User: The target is a coil containing protein from unclassified Zobellviridae, and its sequence is: MKTNLPTSKRQLKKLHAKWTSGELTVVLNRHTAAGNDKGVANTEKLIALAVEYEGVLTADAAHKAELDASRPEREKKANAAMTKRMGVSKEKFLAAKAK
The binder is a nanobody, numbered sequentially along the chain, and the starting design is: QVQLVESGGGSVQAGGSLRLSCAASGNTDSIYAMGWFRQAPGKEREGVAALSDFLGLTYYADSVKGRFTVSLDNAKNTVYLQMNSLKPEDTALYYCAAADSPLGPSEYLSGNYDYWGQGTQVTVSA

Computed backbone of the complex, before any changes:
């Protein structure tokens, strides 16, 4: 059976979908109470990996929230630039039709 | 791919003991959890016992706690179910199952496993 720590981002993502750092802390407490030193050491390593991965998720969520919060202004600027380009194109079109 | 072969089923009188074995072969390093399930005639399949060597955890159905023990011999890729103090209500076809992805805390006895054995019959006479 699998005995190694997650070695890839994909493995870590799969594990974290089922076991958050908080849930792994409950496992750590069970091993501590049972005197299972190997279980304690392994679970501590898993918690550290889960916390690091959760930090990545938090940073990604913060970045996405920042992008979403700026969306109305970014869209406003993009629409203005599009309108300006379309205005220039309209001038070229009207000029081409003048015969 | 994982293949699972159960053995150790049979007939015993109430109060007796049996030990079931499940030998796993193939890509066994990808297995996150193994479990034992049972199905009696006219009933739905139910989880009995499961383990995750990766997390060092074992799980048991309430109906078998204190009587059944699941264990792993990782060198042989074999999971055992030691069944003690057997009751007629334990009569069922017993299946071994393996998961090749992580299972959450509430999923070990739910039957969402990727690989299944063909089953071994356990019959407990009054």
């Amino acid at each position: 059976m699998k005995t190694n720590l997650p070695t890839s981002k994909r493995q870590l993502k799969k594990l974290h979908a089922k076991w958050t750092s908080g849930e792994l802390t409950v496992v750590l407490n069970r091993h501590t109470a049972a005197g299972n030193d190997k279980g304690v050491a392994n679970t501590e390593k898993l918690i550290a990996l889960a916390v690091e991965y959760e930090g990545v998720l938090t940073a990604d969520a913060a970045h996405k929230a920042e992008l979403d919060a700026s969306r109305p202004e970014r869209e406003k600027k993009a629409n203005a630039a599009m309108t300006k380009r379309m205005g220039v194109s309209k001038e070229k079109f009207l000029a081409a039709k003048a015969k | 791919q994982v293949q699972l072969v159960e053995s150790g089923g049979g007939s015993v009188q109430a109060g007796g003991s049996l030990r079931l074995s499940c030998a796993a072969s193939g890509n066994t390093d990808s297995i996150y959890a193994m479990g034992w399930f049972r199905q009696a005639p006219g009933k739905e399949r139910e989880g009995v016992a499961a383990l995750s060597d990766f997390l060092g955890l074992t799980y048991y159905a309430d109906s078998v706690k204190g009587r059944f023990t699941v264990s792993l011999d990782n060198a042989k890729n074999t999971v055992y179910l030691q069944m003690n103090s057997l009751k007629p209500e334990d009569t069922a076809l017993y299946y071994c199952a393996a998961a090749d992805s992580p299972l959450g805390p509430s999923e070990y006895l739910s039957g969402n496993y990727d690989y299944w054995g063909q089953g071994t019959q356990v019959t407990v006479s009054a």
Everything said here about structures or outcomes comes from computation; none of it has been measured at the bench. Step 1 makes three edits to the template: I31Y, M34L and Y59F. In CDR1, I31 sits against the target's M1 and shares a backbone-to-backbone hydrogen bond with its K2, while M34 also rests on M1. In CDR2, Y59 only grazes W19. Would you expect the trio to help the binder engage the target?

Expert: No, it is predicted to hinder engagement, so the template stays as it is. Y31 and L34 still lie against M1, but the hydrogen bond from position 31 to K2 is gone, Y32 loses its contact with K2, and F59 has no lasting contact. The lost bonding at K2 may matter, though the three edits can't be separated.

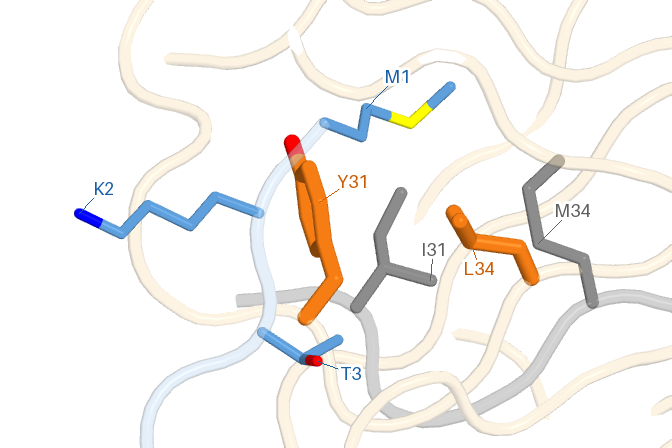
Close-up of I31Y and M34L near the target's M1, K2 and T3, with the old side chains in gray, the new ones in orange and the target's residues in blue. These views use one predicted model apiece and draw its polar contacts as dashes; some don't hold up in repeat predictions, and the text doesn't count them.

User: Step 2 combines Y32P, F54R and P105I. Y32 in CDR1 lies on K2. F54 in CDR2 nestles among K2, P6, L15 and L46, and its backbone hydrogen-bonds to N42. P105 in CDR3 rests on W19. Is this something I'd regret ordering, binding-wise?

Expert: Probably; binding is predicted to get much worse, and the template is kept. The model doesn't settle on a placement for this variant, so there are no new contacts to read. One plausible factor is F54R, which puts a positive charge where an aromatic ring sat among greasy residues and a lysine, but the trio hides each edit's share.

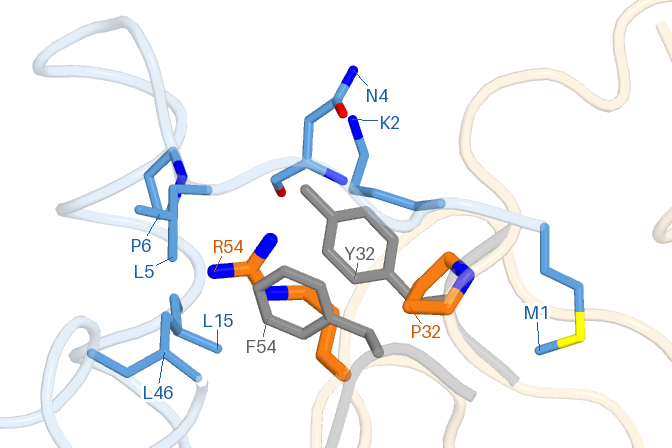
Close-up of Y32P and F54R, laid onto the earlier design's pose, with the target's M1, K2, N4, L5, P6, L15 and L46.

User: Step 3 is a single edit, P102W. P102, in CDR3, touches the target's K14, L15 and K18. True or false: with P102W, the binder no longer binds the target as well as the template.

Expert: False; it is predicted to bind better, and W102 joins the template. The tryptophan keeps L15 and K18, gives up K14 and reaches L46. Elsewhere, D53 forms a salt bridge with K38, and F54 trades L15 for L5 and N42. The likely reason is that a large aromatic side chain covers more greasy surface than a small proline.

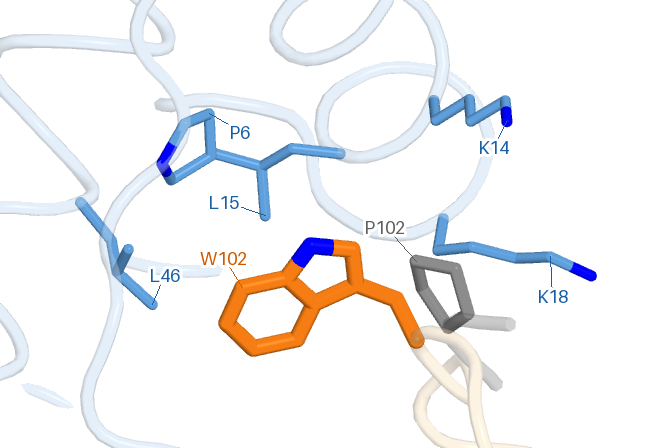
Close-up of P102W with the target's P6, K14, L15, K18 and L46.

User: Step 4 puts D29W, G56L and W102I together. D29 in CDR1 brushes M1 and K2, G56 in CDR2 brushes H31, and W102 now covers L15, K18 and L46. Should this help the binder engage the target?

Expert: No, the prediction is weaker engagement, and the template is unchanged. W29 still only brushes M1 and K2. L56 does gain K38, G39 and N42, but I102 no longer reaches L46, and the D53 salt bridge with K38 disappears. Isoleucine's smaller, non-aromatic side chain may cover too little, though the other two edits could share the blame.

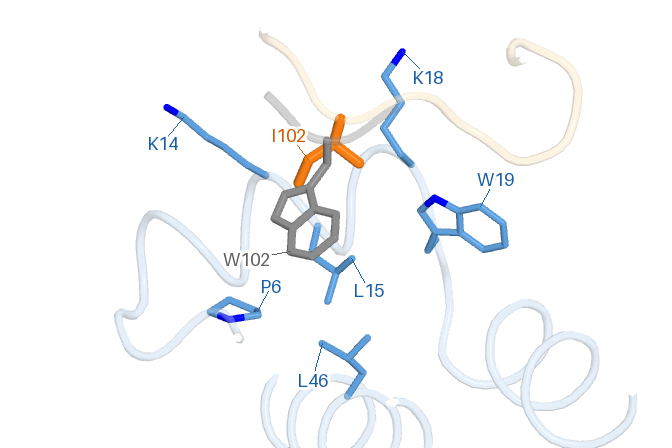
Close-up of W102I with the target's P6, K14, L15, K18, W19 and L46.

User: Step 5 is G104E. G104, in CDR3, has only glancing contact with K18 and W19. Is that an edit I'd regret?

Expert: Probably; binding is predicted to fall sharply, so G104 remains. The model finds no dependable placement for this variant. An acidic residue near K18 might look attractive on charge alone, so the contacts leave this result unexplained.

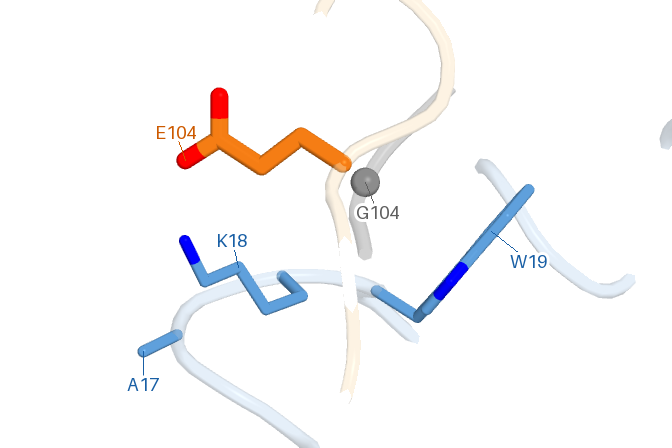
Close-up of G104E, laid onto the earlier design's pose, with the target's A17, K18 and W19.

User: Step 6 is S30G. S30 is in CDR1 and has no lasting contact with the target. True or false: the edited binder no longer binds as well as the template.

Expert: False; it is predicted to bind better, and G30 is carried forward. G30 now shares a backbone-to-backbone hydrogen bond with K2. Nearby, T28 rests on M1 and the side chain of Y32 hydrogen-bonds to the backbone of N4, while in CDR2 L55 meets T43. Having no side chain, glycine may let the loop come closer to the target's first residues.

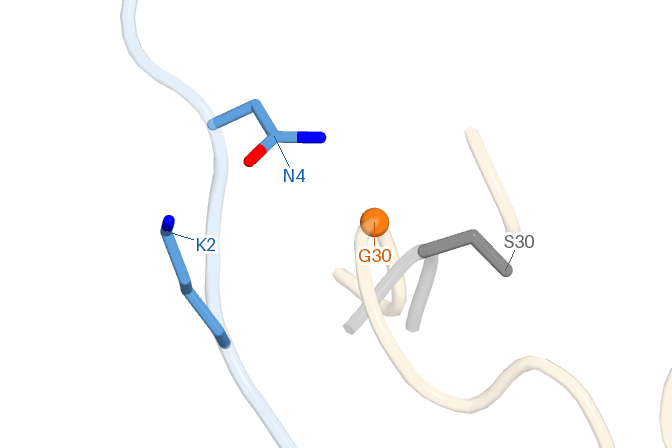
Close-up of S30G with the target's K2 and N4.

User: Step 7 is L57E. L57, in CDR2, sits against W19 and V27. Would you expect the glutamate to help engagement?

Expert: No, it is predicted to hinder it, and L57 stays. E57 keeps V27 and forms a salt bridge with the target's R30, but loses W19; L55 also loses T43. The new charge pair apparently doesn't repay the loss of a greasy side chain in a largely greasy spot.

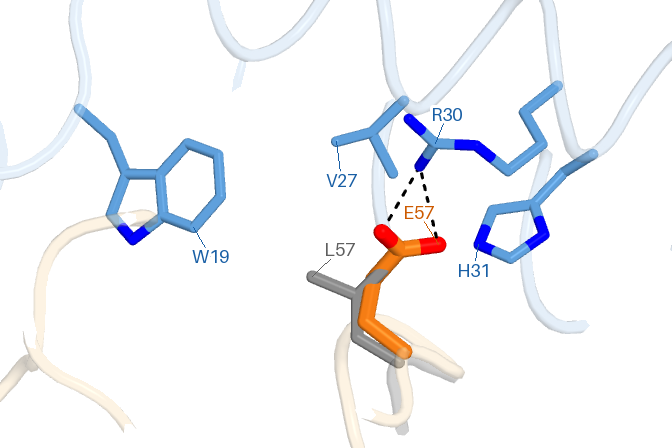
Close-up of L57E with the target's W19, V27, R30 and H31.

User: Step 8 is D53Y. D53, in CDR2, holds a salt bridge with the target's K38. Is this one to regret, binding-wise?

Expert: Probably; the prediction is worse binding, and D53 is kept. Y53 merely skims M1 and T3, although L55 picks up L24. An uncharged tyrosine can't form a salt bridge with K38, which probably contributes.

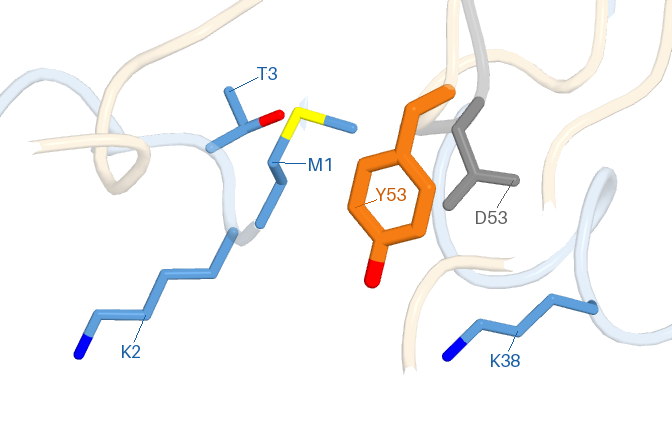
Close-up of D53Y with the target's M1, K2, T3 and K38.

User: Step 9 is Y32D. Y32, in CDR1, lies on T3, and its side chain hydrogen-bonds to the backbone of N4. True or false: with Y32D, the binder no longer binds as well as the template.

Expert: False; it is predicted to bind just as well. With no gain, the template keeps Y32. D32 swaps the old contacts for a hydrogen bond to T3, and L55 gains L24, yet D53 loses its salt bridge with K38. One polar contact may stand in for another here. The result also suggests that losing the K38 salt bridge need not be costly by itself.

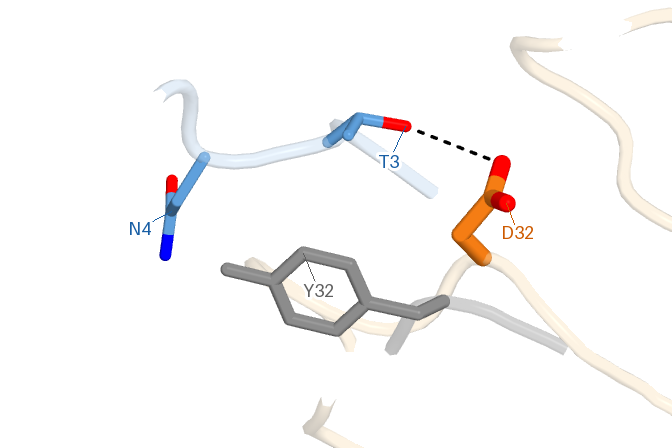
Close-up of Y32D with the target's T3 and N4.

User: Step 10 combines G56Q, Y59F and G104S. G56 grazes H31, Y59 grazes W19, and G104 grazes K18 and W19. Would you expect the trio to help?

Expert: Yes, it is predicted to improve engagement, and all three edits enter the template. Q56 hydrogen-bonds to N36 and lies along N36, K38 and G39. S104 settles on K18, while F59 has no lasting contact. T28 and I31 each gain a backbone-to-backbone hydrogen bond with K2. Q56's polar side chain seems suited to its polar neighbours, but no single edit can claim the gain.

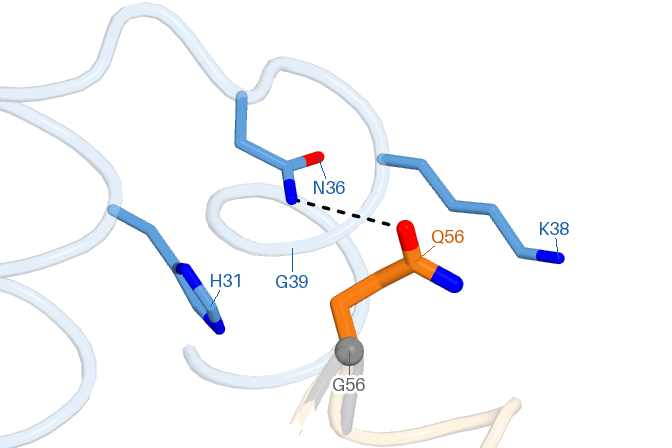
Close-up of G56Q with the target's H31, N36, K38 and G39.

User: Step 11 is F54L. In the current template, F54 touches T3, L5, N42 and L46, and its backbone hydrogen-bonds to N42. Would I regret this edit?

Expert: Probably; binding is predicted to get worse, and F54 stays. L54 keeps everything except L46. Farther away, T28 and G30 lose their hydrogen bonds with K2, while W102 gains K14 and N74 gains a backbone-to-backbone bond with M1. Leucine is greasy too, but it is smaller and lacks the ring, so it probably fills the site less well.

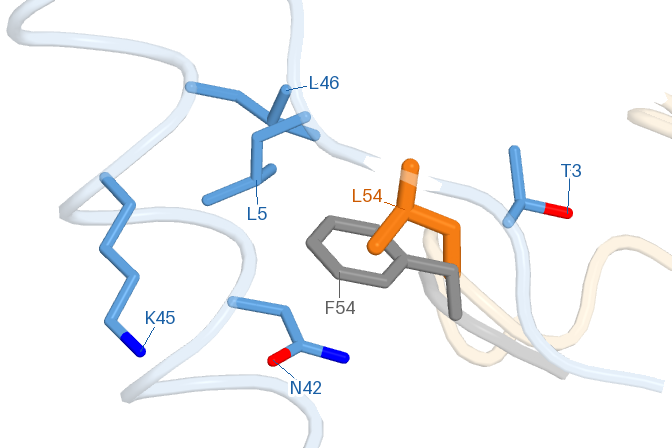
Close-up of F54L with the target's T3, L5, N42, K45 and L46.

User: Step 12 is W102T. W102 now covers T3, L15, K18 and L46. True or false: with threonine there, the binder no longer binds as well as the template.

Expert: True, it is predicted to bind far less well, so W102 remains. T102 keeps only K18, and T28 and G30 lose their hydrogen bonds with K2. A small, partly polar side chain likely can't replace the tryptophan's broad greasy contact.

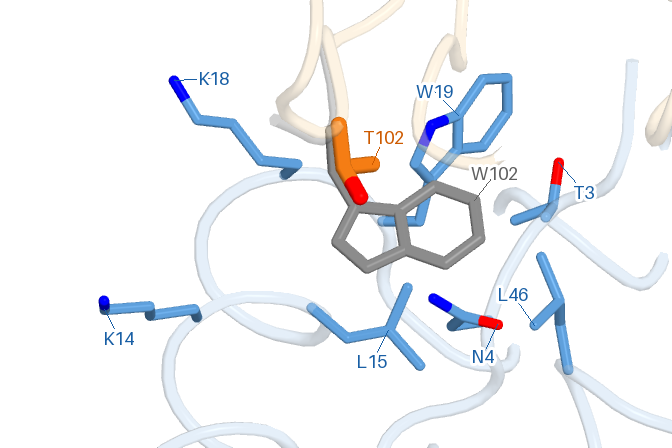
Close-up of W102T with the target's T3, N4, K14, L15, K18, W19 and L46.

User: Step 13 joins T28Y, W102F and S104D. T28, in CDR1, rests on M1 and shares a backbone-to-backbone hydrogen bond with K2. W102 covers T3, L15, K18 and L46, and S104 sits on K18. Should this trio help engagement?

Expert: No, it is predicted to hinder it severely, and the template holds. Y28 keeps M1 but not the bond to K2, and G30 and I31 lose theirs as well. F102 touches P6, K14, L15 and K18, without T3 or L46, while D104 still meets K18. Phenylalanine is aromatic but smaller than tryptophan, which may matter; the edits can't be untangled.

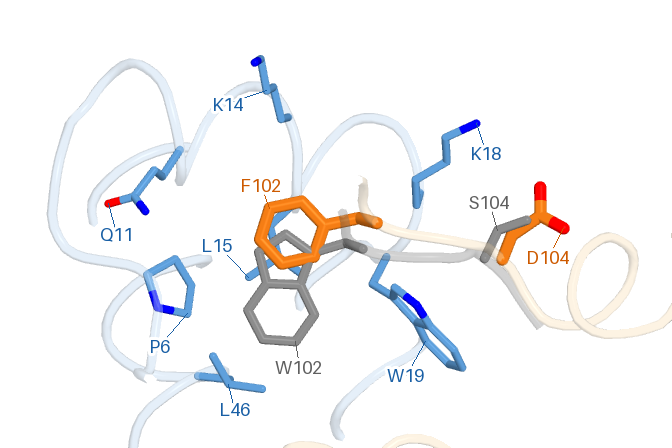
Close-up of W102F and S104D with the target's P6, Q11, K14, L15, K18, W19 and L46.

User: Step 14 is F54T. F54 still touches T3, L5, N42 and L46, with its backbone bonded to N42. Is this an edit to regret?

Expert: Probably; the prediction is worse binding, and F54 is retained. T54 keeps T3 and the backbone hydrogen bond, but its side chain no longer reaches L5, N42 or L46. W102 gains P6 and K14, which apparently isn't enough. Threonine is likely too small and too polar for this site.

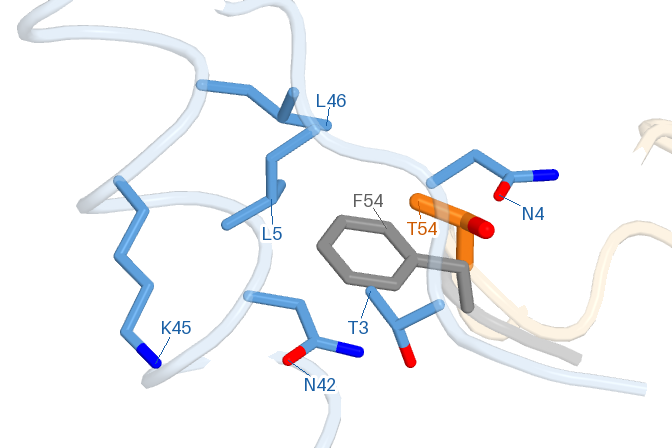
Close-up of F54T with the target's T3, N4, L5, N42, K45 and L46.

User: Step 15 is S104R. S104, in CDR3, rests on K18. True or false: the arginine version no longer binds as well as the template.

Expert: False; it is predicted to bind just as well, though with no gain S104 stays. R104 still lies on K18, and its side chain hydrogen-bonds to the backbone of A17, while T28 loses its bond with K2. The added hydrogen bond may offset placing two positive charges close together.

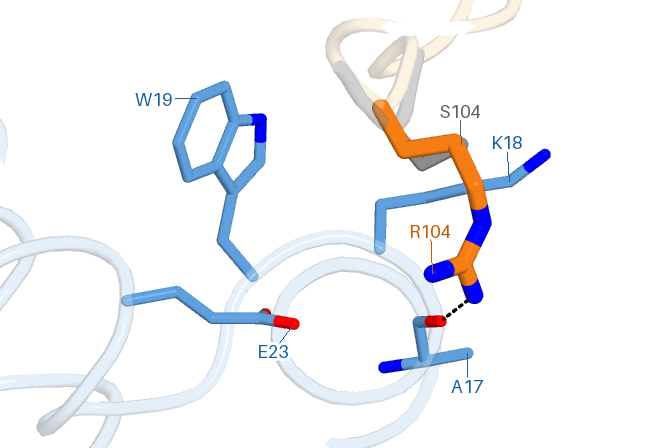
Close-up of S104R with the target's A17, K18, W19 and E23.

User: Step 16 combines T28V, L55E and L57F. T28 rests on M1 and bonds to K2 through its backbone. L55 lies against W19, T43 and L46, with a backbone hydrogen bond to H31, and L57 covers W19 and V27. Would you expect this to help?

Expert: No, it is predicted to hinder engagement badly, and the template is unchanged. The variant gets no trustworthy placement, so its contacts can't be compared. L55E would set a negative charge among mostly greasy neighbours, a plausible problem, but its share can't be isolated.

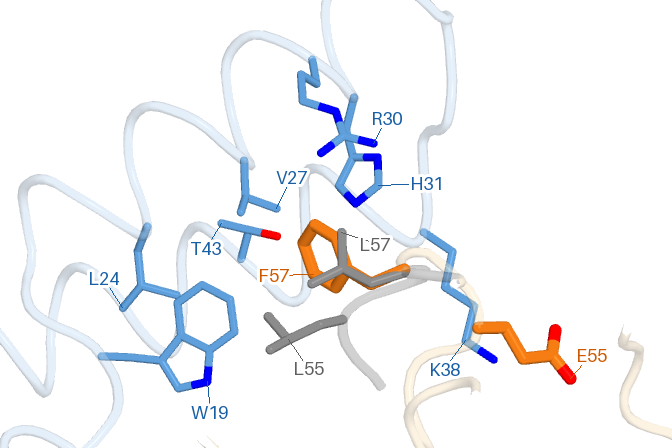
Close-up of L55E and L57F, laid onto the earlier design's pose, with the target's W19, L24, V27, R30, H31, K38 and T43.

User: Step 17 is W102P, which returns the starting residue to a template that has since changed elsewhere. W102 covers T3, L15, K18 and L46. Would I regret ordering it?

Expert: Probably; binding is predicted to be much worse, and W102 stays. P102 touches K14, L15 and K18 but loses T3 and L46, and T28 and G30 lose their hydrogen bonds with K2. Proline's small side chain again seems to cover too little.

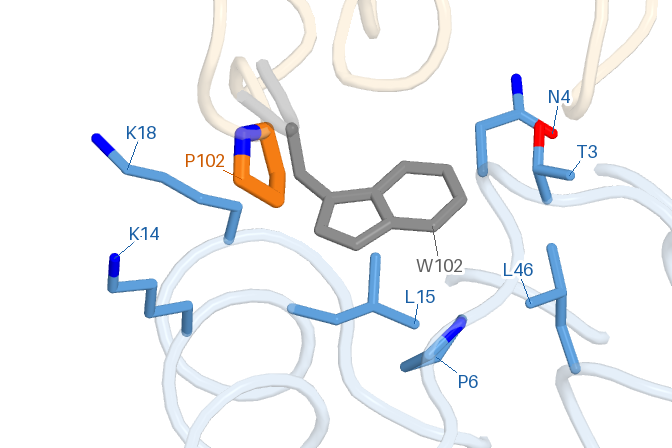
Close-up of W102P with the target's T3, N4, P6, K14, L15, K18 and L46.

User: That was the last step. Which design is the overall best?

Expert: The template from step 10, which carries S30G, G56Q, Y59F, P102W and G104S. It is predicted to bind far better than the starting design, and its sequence is: QVQLVESGGGSVQAGGSLRLSCAASGNTDGIYAMGWFRQAPGKEREGVAALSDFLQLTFYADSVKGRFTVSLDNAKNTVYLQMNSLKPEDTALYYCAAADSWLSPSEYLSGNYDYWGQGTQVTVSA

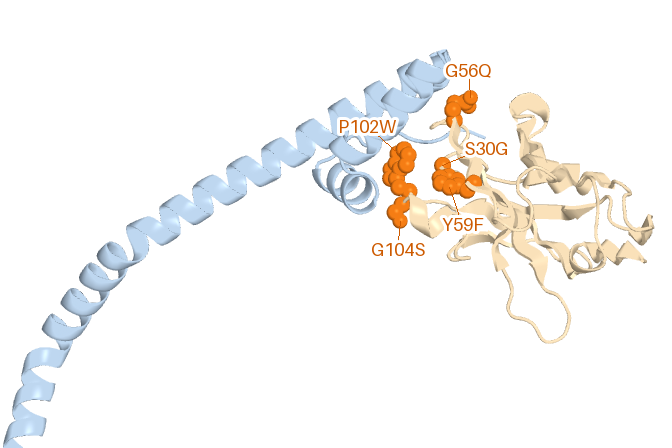
The whole final complex, with the target in pale blue, the binder in pale orange and the side chains that differ from the start shown as orange spheres.

User: So what does this target want from a binder?

Expert: Above all, the predictions favor a large aromatic side chain at 102, over L15, K18, L46 and T3. Tryptophan beats proline in both directions, and threonine does badly. Isoleucine and phenylalanine appear only in losing combinations, so the case against them is weaker.

Position 54 favors phenylalanine against T3, L5, N42 and L46. Leucine and threonine both do worse alone, and arginine sits in a trio that fails. Position 57 favors a greasy leucine on W19 and V27 over glutamate. L55 touches W19, T43 and L46, and is best left greasy, though its only replacement came in a combination.

Around the target's first residues, CDR1 works largely through its backbone. Glycine at 30 is favored over serine, and position 32 accepts tyrosine or aspartate. Edits at 28 and 31 fall only in losing groups, so caution there is reasonable but unproven.

For charge and polarity, keep aspartate at 53, facing K38, rather than tyrosine; the salt bridge may be only part of the reason. Glutamine at 56 suits N36, K38 and G39, but its benefit was never isolated. At 104, serine and arginine are predicted to be equivalent. Avoid acids there: glutamate does very badly alone, and aspartate belongs to a failing trio, even though K18 is close by.